Designing a minibinder against a DUF1569 protein

A protein surface that mixes oily side chains with charged groups and exposed backbone poses a chemical problem: a binder must displace water from the first without leaving the others short of polar partners. Here the surface belonged to a DUF1569 domain-containing protein from Bacteroidota, and the binder had 82 residues. All structures and outcomes below were computed, not measured.

Target sequence: MSQKSETEKVGSKEFFTPKALSVYTKRINRLTPHSERQWGTMEADQMLHHLNLACGSSLGYFNLADESTFLTRTIFKWLLIDILPQMPKGLKMPVGFKIPLNRHFDFEQEKNILLEIIATATSSKSTSSWTAHVGFGHLSNSQWAKLLSKHIDYHLKQFGV

Starting binder: MTEEQRYLLRLFYEAARARNGPPSPKELKKLEKKFRSMFDDDDDYDDDDPERTVTYNPNAPNANSELVKAFLSEYSSSDDDQ

Co-folded model of the target and the binder:
Amino acid sequence: MSQKSETEKVGSKEFFTPKALSVYTKRINRLTPHSERQWGTMEADQMLHHLNLACGSSLGYFNLADESTFLTRTIFKWLLIDILPQMPKGLKMPVGFKIPLNRHFDFEQEKNILLEIIATATSSKSTSSWTAHVGFGHLSNSQWAKLLSKHIDYHLKQFGV
Amino acid sequence: MTEEQRYLLRLFYEAARARNGPPSPKELKKLEKKFRSMFDDDDDYDDDDPERTVTYNPNAPNANSELVKAFLSEYSSSDDDQ
């Protein structure tokens, strides 16, 4: 269950603002190495690493193999990004973002990396230099804001923050 | 399928119909197969995950960040004779 503070909600219109960074920083700082998942299979360090892969690849820090198809770039993108208010549970993630269940990471290091990546993303004025999404292909500024706000919120809620 | 997945499947059909017109029975079967593949919850990985194609981009924002460099060291795929 997520916190119900109004400062915890980052709408897509607020994603590229200092308020978004403030909200995400507060929520992420409530995580501990012992934070328990509410659903799914990842531990907290694995979830942080997963977000670093997804958000870092969006900013172009590194490239992942394309996994998109015509349907994921069109109908599925529209449904998940533009229509649904939040990401549904049980959605298969791209292979490039998956974390092996036997792999563990330095929690504090992953948290600090995520905070740096989020600071960079939320301070961006345009996404025109960002990398095409591994599953959805090209996204507009608005679509990136919608996707990232939903994706980050999904995993923070997944760990009770 | 879960109730949420059934609801999403209905929305997926409506989006396809709105974009491409009423699908044929063959097209419906293909759409449902594709939709189901997106909710594969088979989560038992091998201990040795196949290496991803992850390459560093020197033109990225904060490309010289020591934290980002440390993160990317997990994904080296071009080392000489490790």
């Amino acid at each position: 269950m997520s916190q119900k503070s109004e400062t915890e909600k980052v709408g897509s219109k607020e994603f590229f603002t200092p308020k978004a960074l403030s909200v995400y920083t507060k929520r992420i700082n409530r995580l501990t190495p012992h934070s328990e998942r509410q659903w799914g299979t990842m531990e907290a360090d694995q979830m942080l690493h997963h977000l670093n892969l997804a958000c870092g690849s969006s900013l172009g820090y590194f490239n992942l193999a394309d996994e998109s198809t015509f349907l994921t770039r069109t109908i599925f993108k529209w449904l998940l990004i533009d229509i649904l208010p939040q990401m549904p549970k049980g959605l298969k993630m791209p292979v490039g973002f998956k974390i092996p269940l036997n792999r563990h990471f330095d929690f504090e290091q992953e948290k600090n990396i995520l905070l740096e990546i989020i600071a960079t993303a939320t301070s961006s004025k345009s996404t025109s230099s960002w990398t095409a999404h591994v599953g959805f292909g090209h996204l507009s500024n608005s679509q990136w804001a919608k996707l990232l706000s939903k994706h980050i919120d999904y995993h923070l809620k997944q760990f009770g923050v | 399928m879960t109730e949420e997945q059934r609801y999403l499947l209905r929305l997926f059909y409506e989006a396809a119909r709105a974009r491409n017109g009423p699908p044929s029975p063959k097209e419906l079967k293909k759409l449902e197969k594709k939709f189901r593949s997106m909710f594969d919850d088979d989560d038992d990985y091998d201990d040795d995950d196949p290496e991803r194609t992850v390459t560093y981009n020197p033109n990225a924002p904060n490309a010289n960040s020591e934290l980002v460099k440390a993160f990317l060291s997990e994904y080296s795929s071009s080392d000489d004779d490790q």

Each binder mutant was made from, and compared with, the template, meaning the best design so far. The starting binder could not be placed reliably on the target.

F39A, in the binder's second helix, ranked lower than the start and was dropped. It removed an aromatic ring, but with neither version reliably placed, contacts could not explain the result.

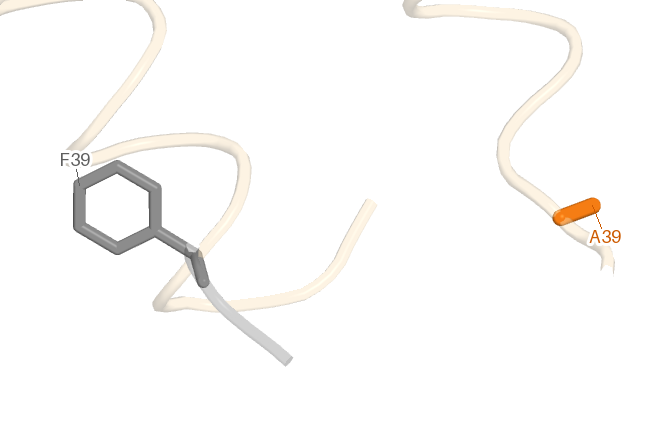
F39A with the old binder laid onto the new pose, old side chain gray and new orange; target residues, otherwise blue, are too distant to appear. Only one of the repeated predictions is pictured each time, with dashes for its possible hydrogen bonds; the text goes by what most predictions agree on, which may be fewer bonds.

F12Y with F39L was expected to hurt, and the template stayed. One mutation added a hydroxyl in the first helix and the other replaced a ring with a branched chain. The binding geometry remained uncertain, and neither could be blamed individually.

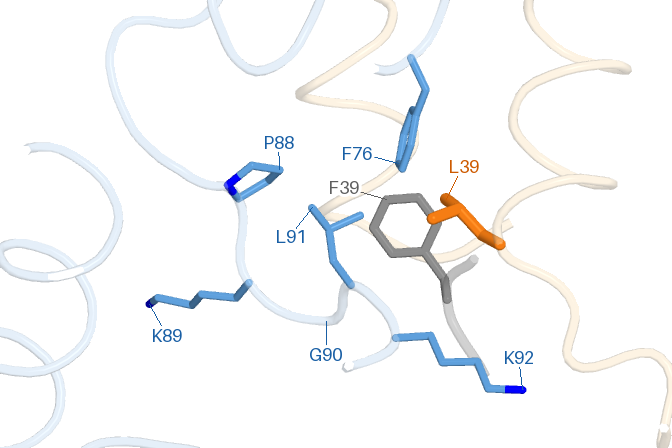
F39L beside target F76, P88, G90 and L91.

N64S, in a binder loop, ranked higher and became the template. The model now settled on a placement, although the smaller serine made no lasting contact with the target, leaving the gain unexplained.

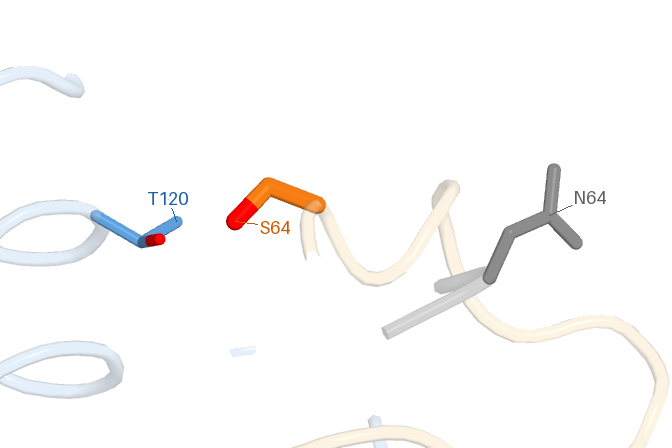
N64S near target T120, with the old binder laid onto the new pose.

A15Q with N20F, both in the first helix, was predicted to bind better and was kept. Alanine 15 had grazed target W78, and glutamine only brushed target I75 and I83. Asparagine 20 had lacked a stable partner, whereas phenylalanine lay against target F70, I75 and W78. Binder L31 also reached target L71, although binder D40 lost a backbone hydrogen bond to target G90 and binder V68 left target I117. Covering an oily patch with a ring plausibly helped, but the mutations were not tested separately.

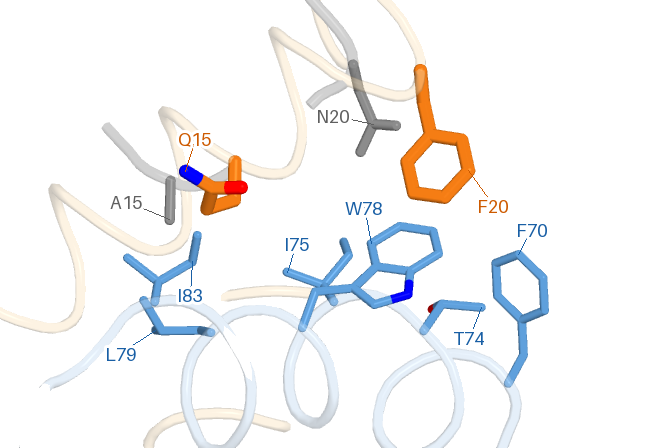
A15Q and N20F among target F70, I75, W78 and I83.

With Q15I and T53Y, computed binding went up, and both were carried forward. Isoleucine 15 nestled among target I75, W78, L79 and I83, a nonpolar helical face that glutamine had only skimmed. In the third helix, tyrosine 53 kept threonine's backbone hydrogen bond to target A65 and added contact with target V95, which binder Y45 now also met. Either mutation could have helped by burying more nonpolar surface.

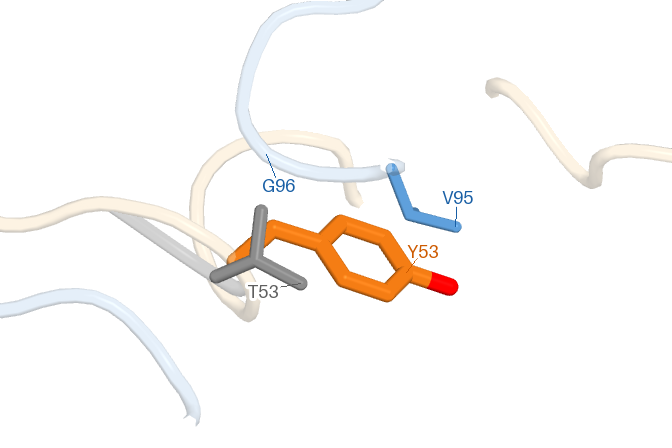
T53Y beside target V95 and G96.

F20L with F39N was far less likely to bind, by the model, and was discarded. Binder F20 had covered target F70 and I75, while binder F39 had rested on the target loop at P88, G90 and L91. With both rings gone, the binder had no dependable placement, suggesting that at least one was an anchor.

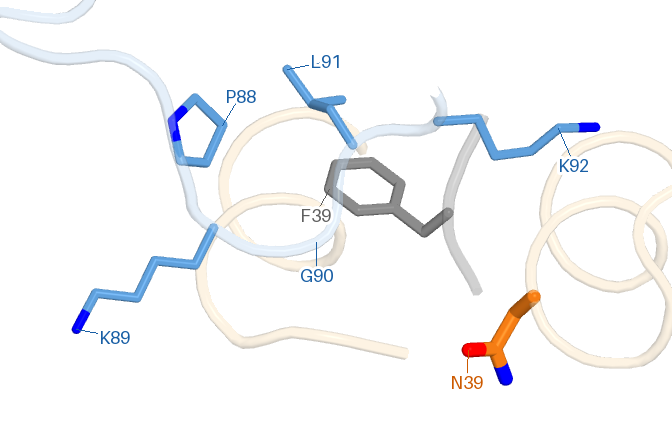
F39N laid onto the earlier design's pose, beside target P88 through K92.

L8N, in the first helix, was predicted to bind worse and was not kept. Leucine had leaned on target L84 and P88, whereas asparagine scarcely reached the proline. Binder F12 gained target L79, but binder L11, I15 and F20 lost target L79, I75 and F70, respectively. A polar amide probably suited this greasy spot poorly and shifted how the helix sat.

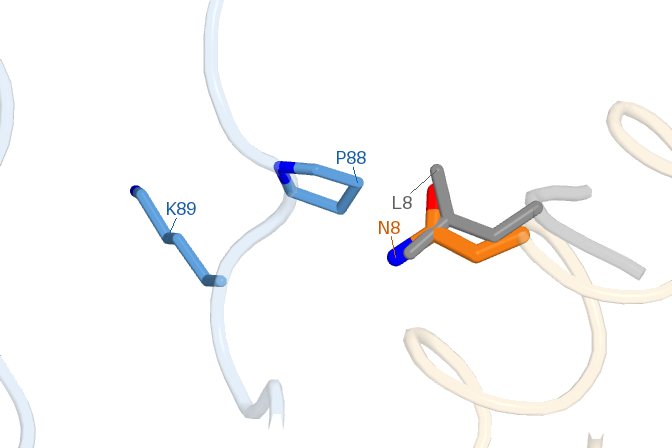
L8N near target P88 and K89, with the old binder laid onto the new pose.

I15E with D47E ranked about the same, leaving the template unchanged. Glutamate 15 retained target I75 and W78, presumably through its methylene groups, but gave up target L79 and I83. In the third helix, glutamate 47 met target P100 more loosely than aspartate had. Binder R19 lost target W78, while binder D41 gained a salt bridge to target K98 and binder D43 reached target V95. These gains and losses may have cancelled.

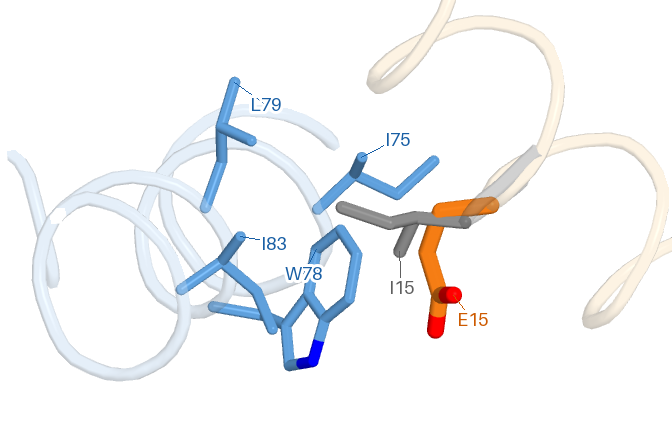
I15E among target I75, W78, L79 and I83.

V54G, in the binder's strand, sent computed binding down and was dropped. Valine had sat against target F62 and L64. Glycine, lacking a side chain, only grazed target N63 and L64, and binder Y53 lost target V95. Lost packing and a more flexible backbone were both plausible costs.

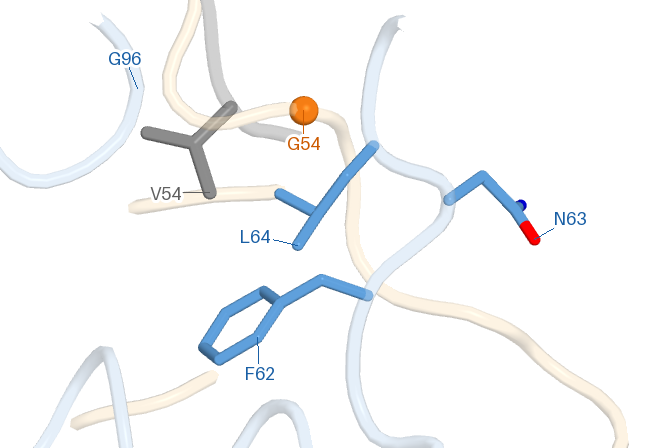
V54G beside target F62, N63, L64 and G96.

V54I was expected to help and became the template. Isoleucine kept valine's contacts with target F62 and L64 and extended to target L53, G96 and F97. In the fourth helix, binder V68 gained target I117 and binder F71 gained target L53. The progression from glycine through valine to isoleucine suggested a hydrophobic pocket that rewarded filling, here by a branched residue well suited to a strand.

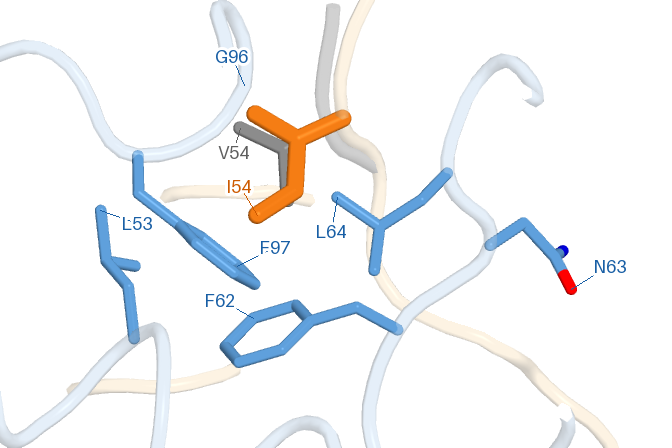
V54I among target L53, F62, L64, G96 and F97.

I15L with V68L left computed binding essentially unchanged and was not adopted. Leucine 15 held target I75, L79 and I83 but missed target W78. Leucine 68 added target Y61 to valine's contacts with target E116 and I117. Binder K34 picked up target T69, while binder F71 lost target I117. These conservative swaps seemed to trade one contact for another.

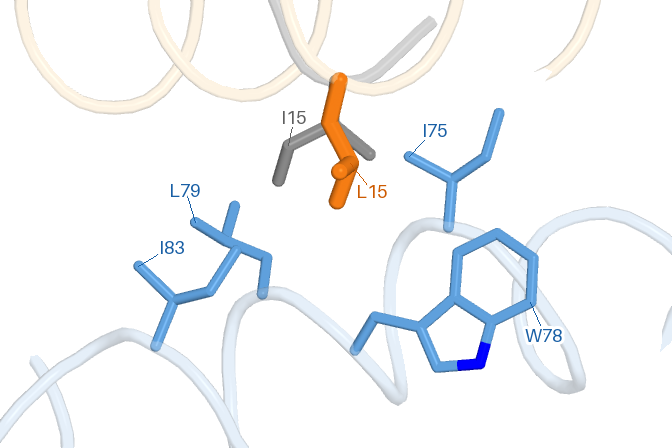
I15L among target I75, W78, L79 and I83.

S65L, in the loop before the fourth helix, ranked far lower and was discarded. Serine had donated a hydrogen bond to target E116. Leucine's side chain could not, and it found no stable partner. Binder F39, T55 and L67 gained contacts, but binder S37 lost a hydrogen bond to target K92, and binder Y53 and I54 lost target V95 and G96, respectively. The serine's small polar link may have helped position much of the interface.

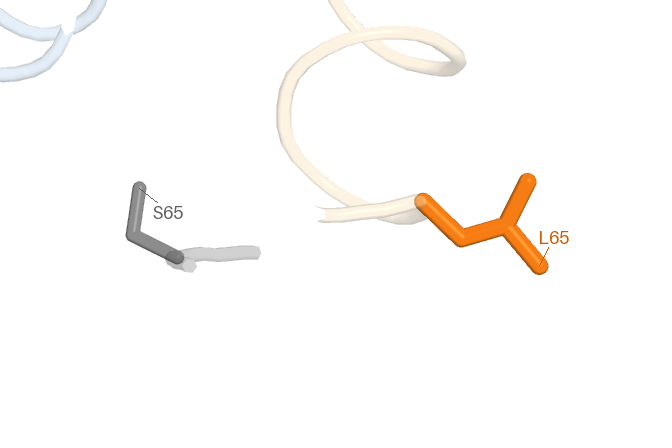
S65L with the old binder laid onto the new pose and no target residue near enough to draw.

F39A, made again on the current template, was predicted to bind far worse and was rejected. The ring had lain on target G90 and L91, and with only a methyl left, the model could no longer place the binder with confidence. This single mutation singled out binder F39 as a likely anchor, perhaps because a flat ring fitted over the backbone exposed at the target's glycine.

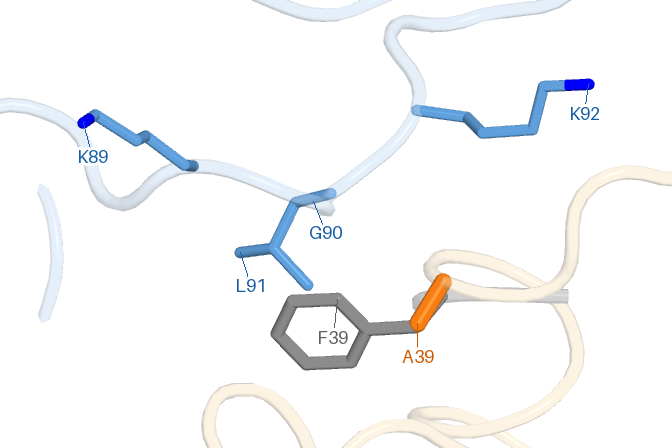
F39A beside target K89, G90, L91 and K92.

The mutant combining L8I, K30Y and P50I was more likely to bind, by the model, and was kept. Isoleucine 8 added target L79 to leucine's contacts with target L84 and P88. Neither lysine 30 in the second helix nor proline 50 in the third had engaged the target steadily. Now tyrosine 30 covered target L71, and isoleucine 50 met target G96, K98 and P100. Binder F39 and Y53 broadened their contacts, although binder I54 lost target L53 and binder V68 lost target I117. Wider nonpolar coverage was a plausible cause, but no single mutation could take the credit.

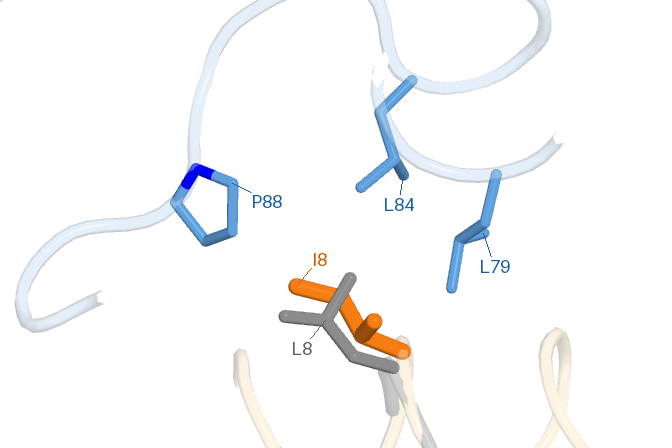
L8I beside target L79, L84 and P88.

M38P with I54Q was expected to hurt greatly and was dropped. In the second helix, methionine 38 had touched target F76 and L91 and formed a backbone hydrogen bond with target K92. Isoleucine 54 had filled the space by target F62, L64, G96 and F97. The mutant had no reliable placement. Proline's missing backbone NH, glutamine's amide in an oily pocket, or both could have been responsible.

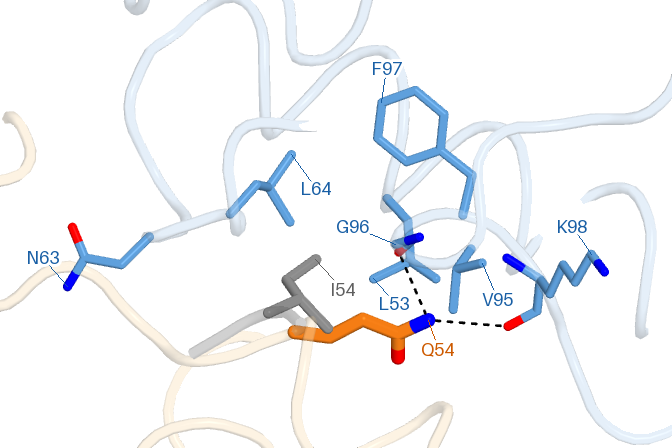
I54Q among target L53, L64, V95, G96 and F97.

The best design carried L8I, A15I, N20F, K30Y, P50I, T53Y, V54I and N64S. It ranked far higher than the start and had a confidently predicted interface.

Final binder: MTEEQRYILRLFYEIARARFGPPSPKELKYLEKKFRSMFDDDDDYDDDDIERYITYNPNAPNASSELVKAFLSEYSSSDDDQ

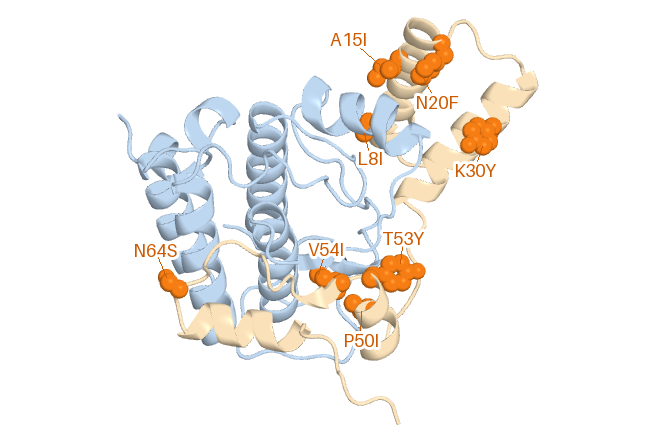
The final complex, with the target pale blue, the binder pale orange and side chains that differ from the start as orange spheres.

Overall, the predictions favored broad hydrophobic coverage supported by polar links. The clearest preferences in the binder were phenylalanine at 39 against target G90 and L91, isoleucine at 54 beside target F62 and L64, a branched nonpolar residue at 8 near target L84 and P88, and serine at 65 to hydrogen bond with target E116. Aromatics at binder positions 20, 30 and 53 and isoleucine at 15 and 50 were favored only as parts of combined changes, and position 15 also tolerated leucine or glutamate in double mutants.

The final model also paired the backbone of binder Y53, T55 and N57 with target A65, N63 and Y61, set binder F71 and Y75 against target H49, L53 and F62, and offered acidic partners to target K98 and R103, though these features were not tested in isolation. The predictions argued against shrinking binder positions 39 or 54, putting a polar amide at 8, or replacing the hydroxyl at 65 with a bulky hydrocarbon.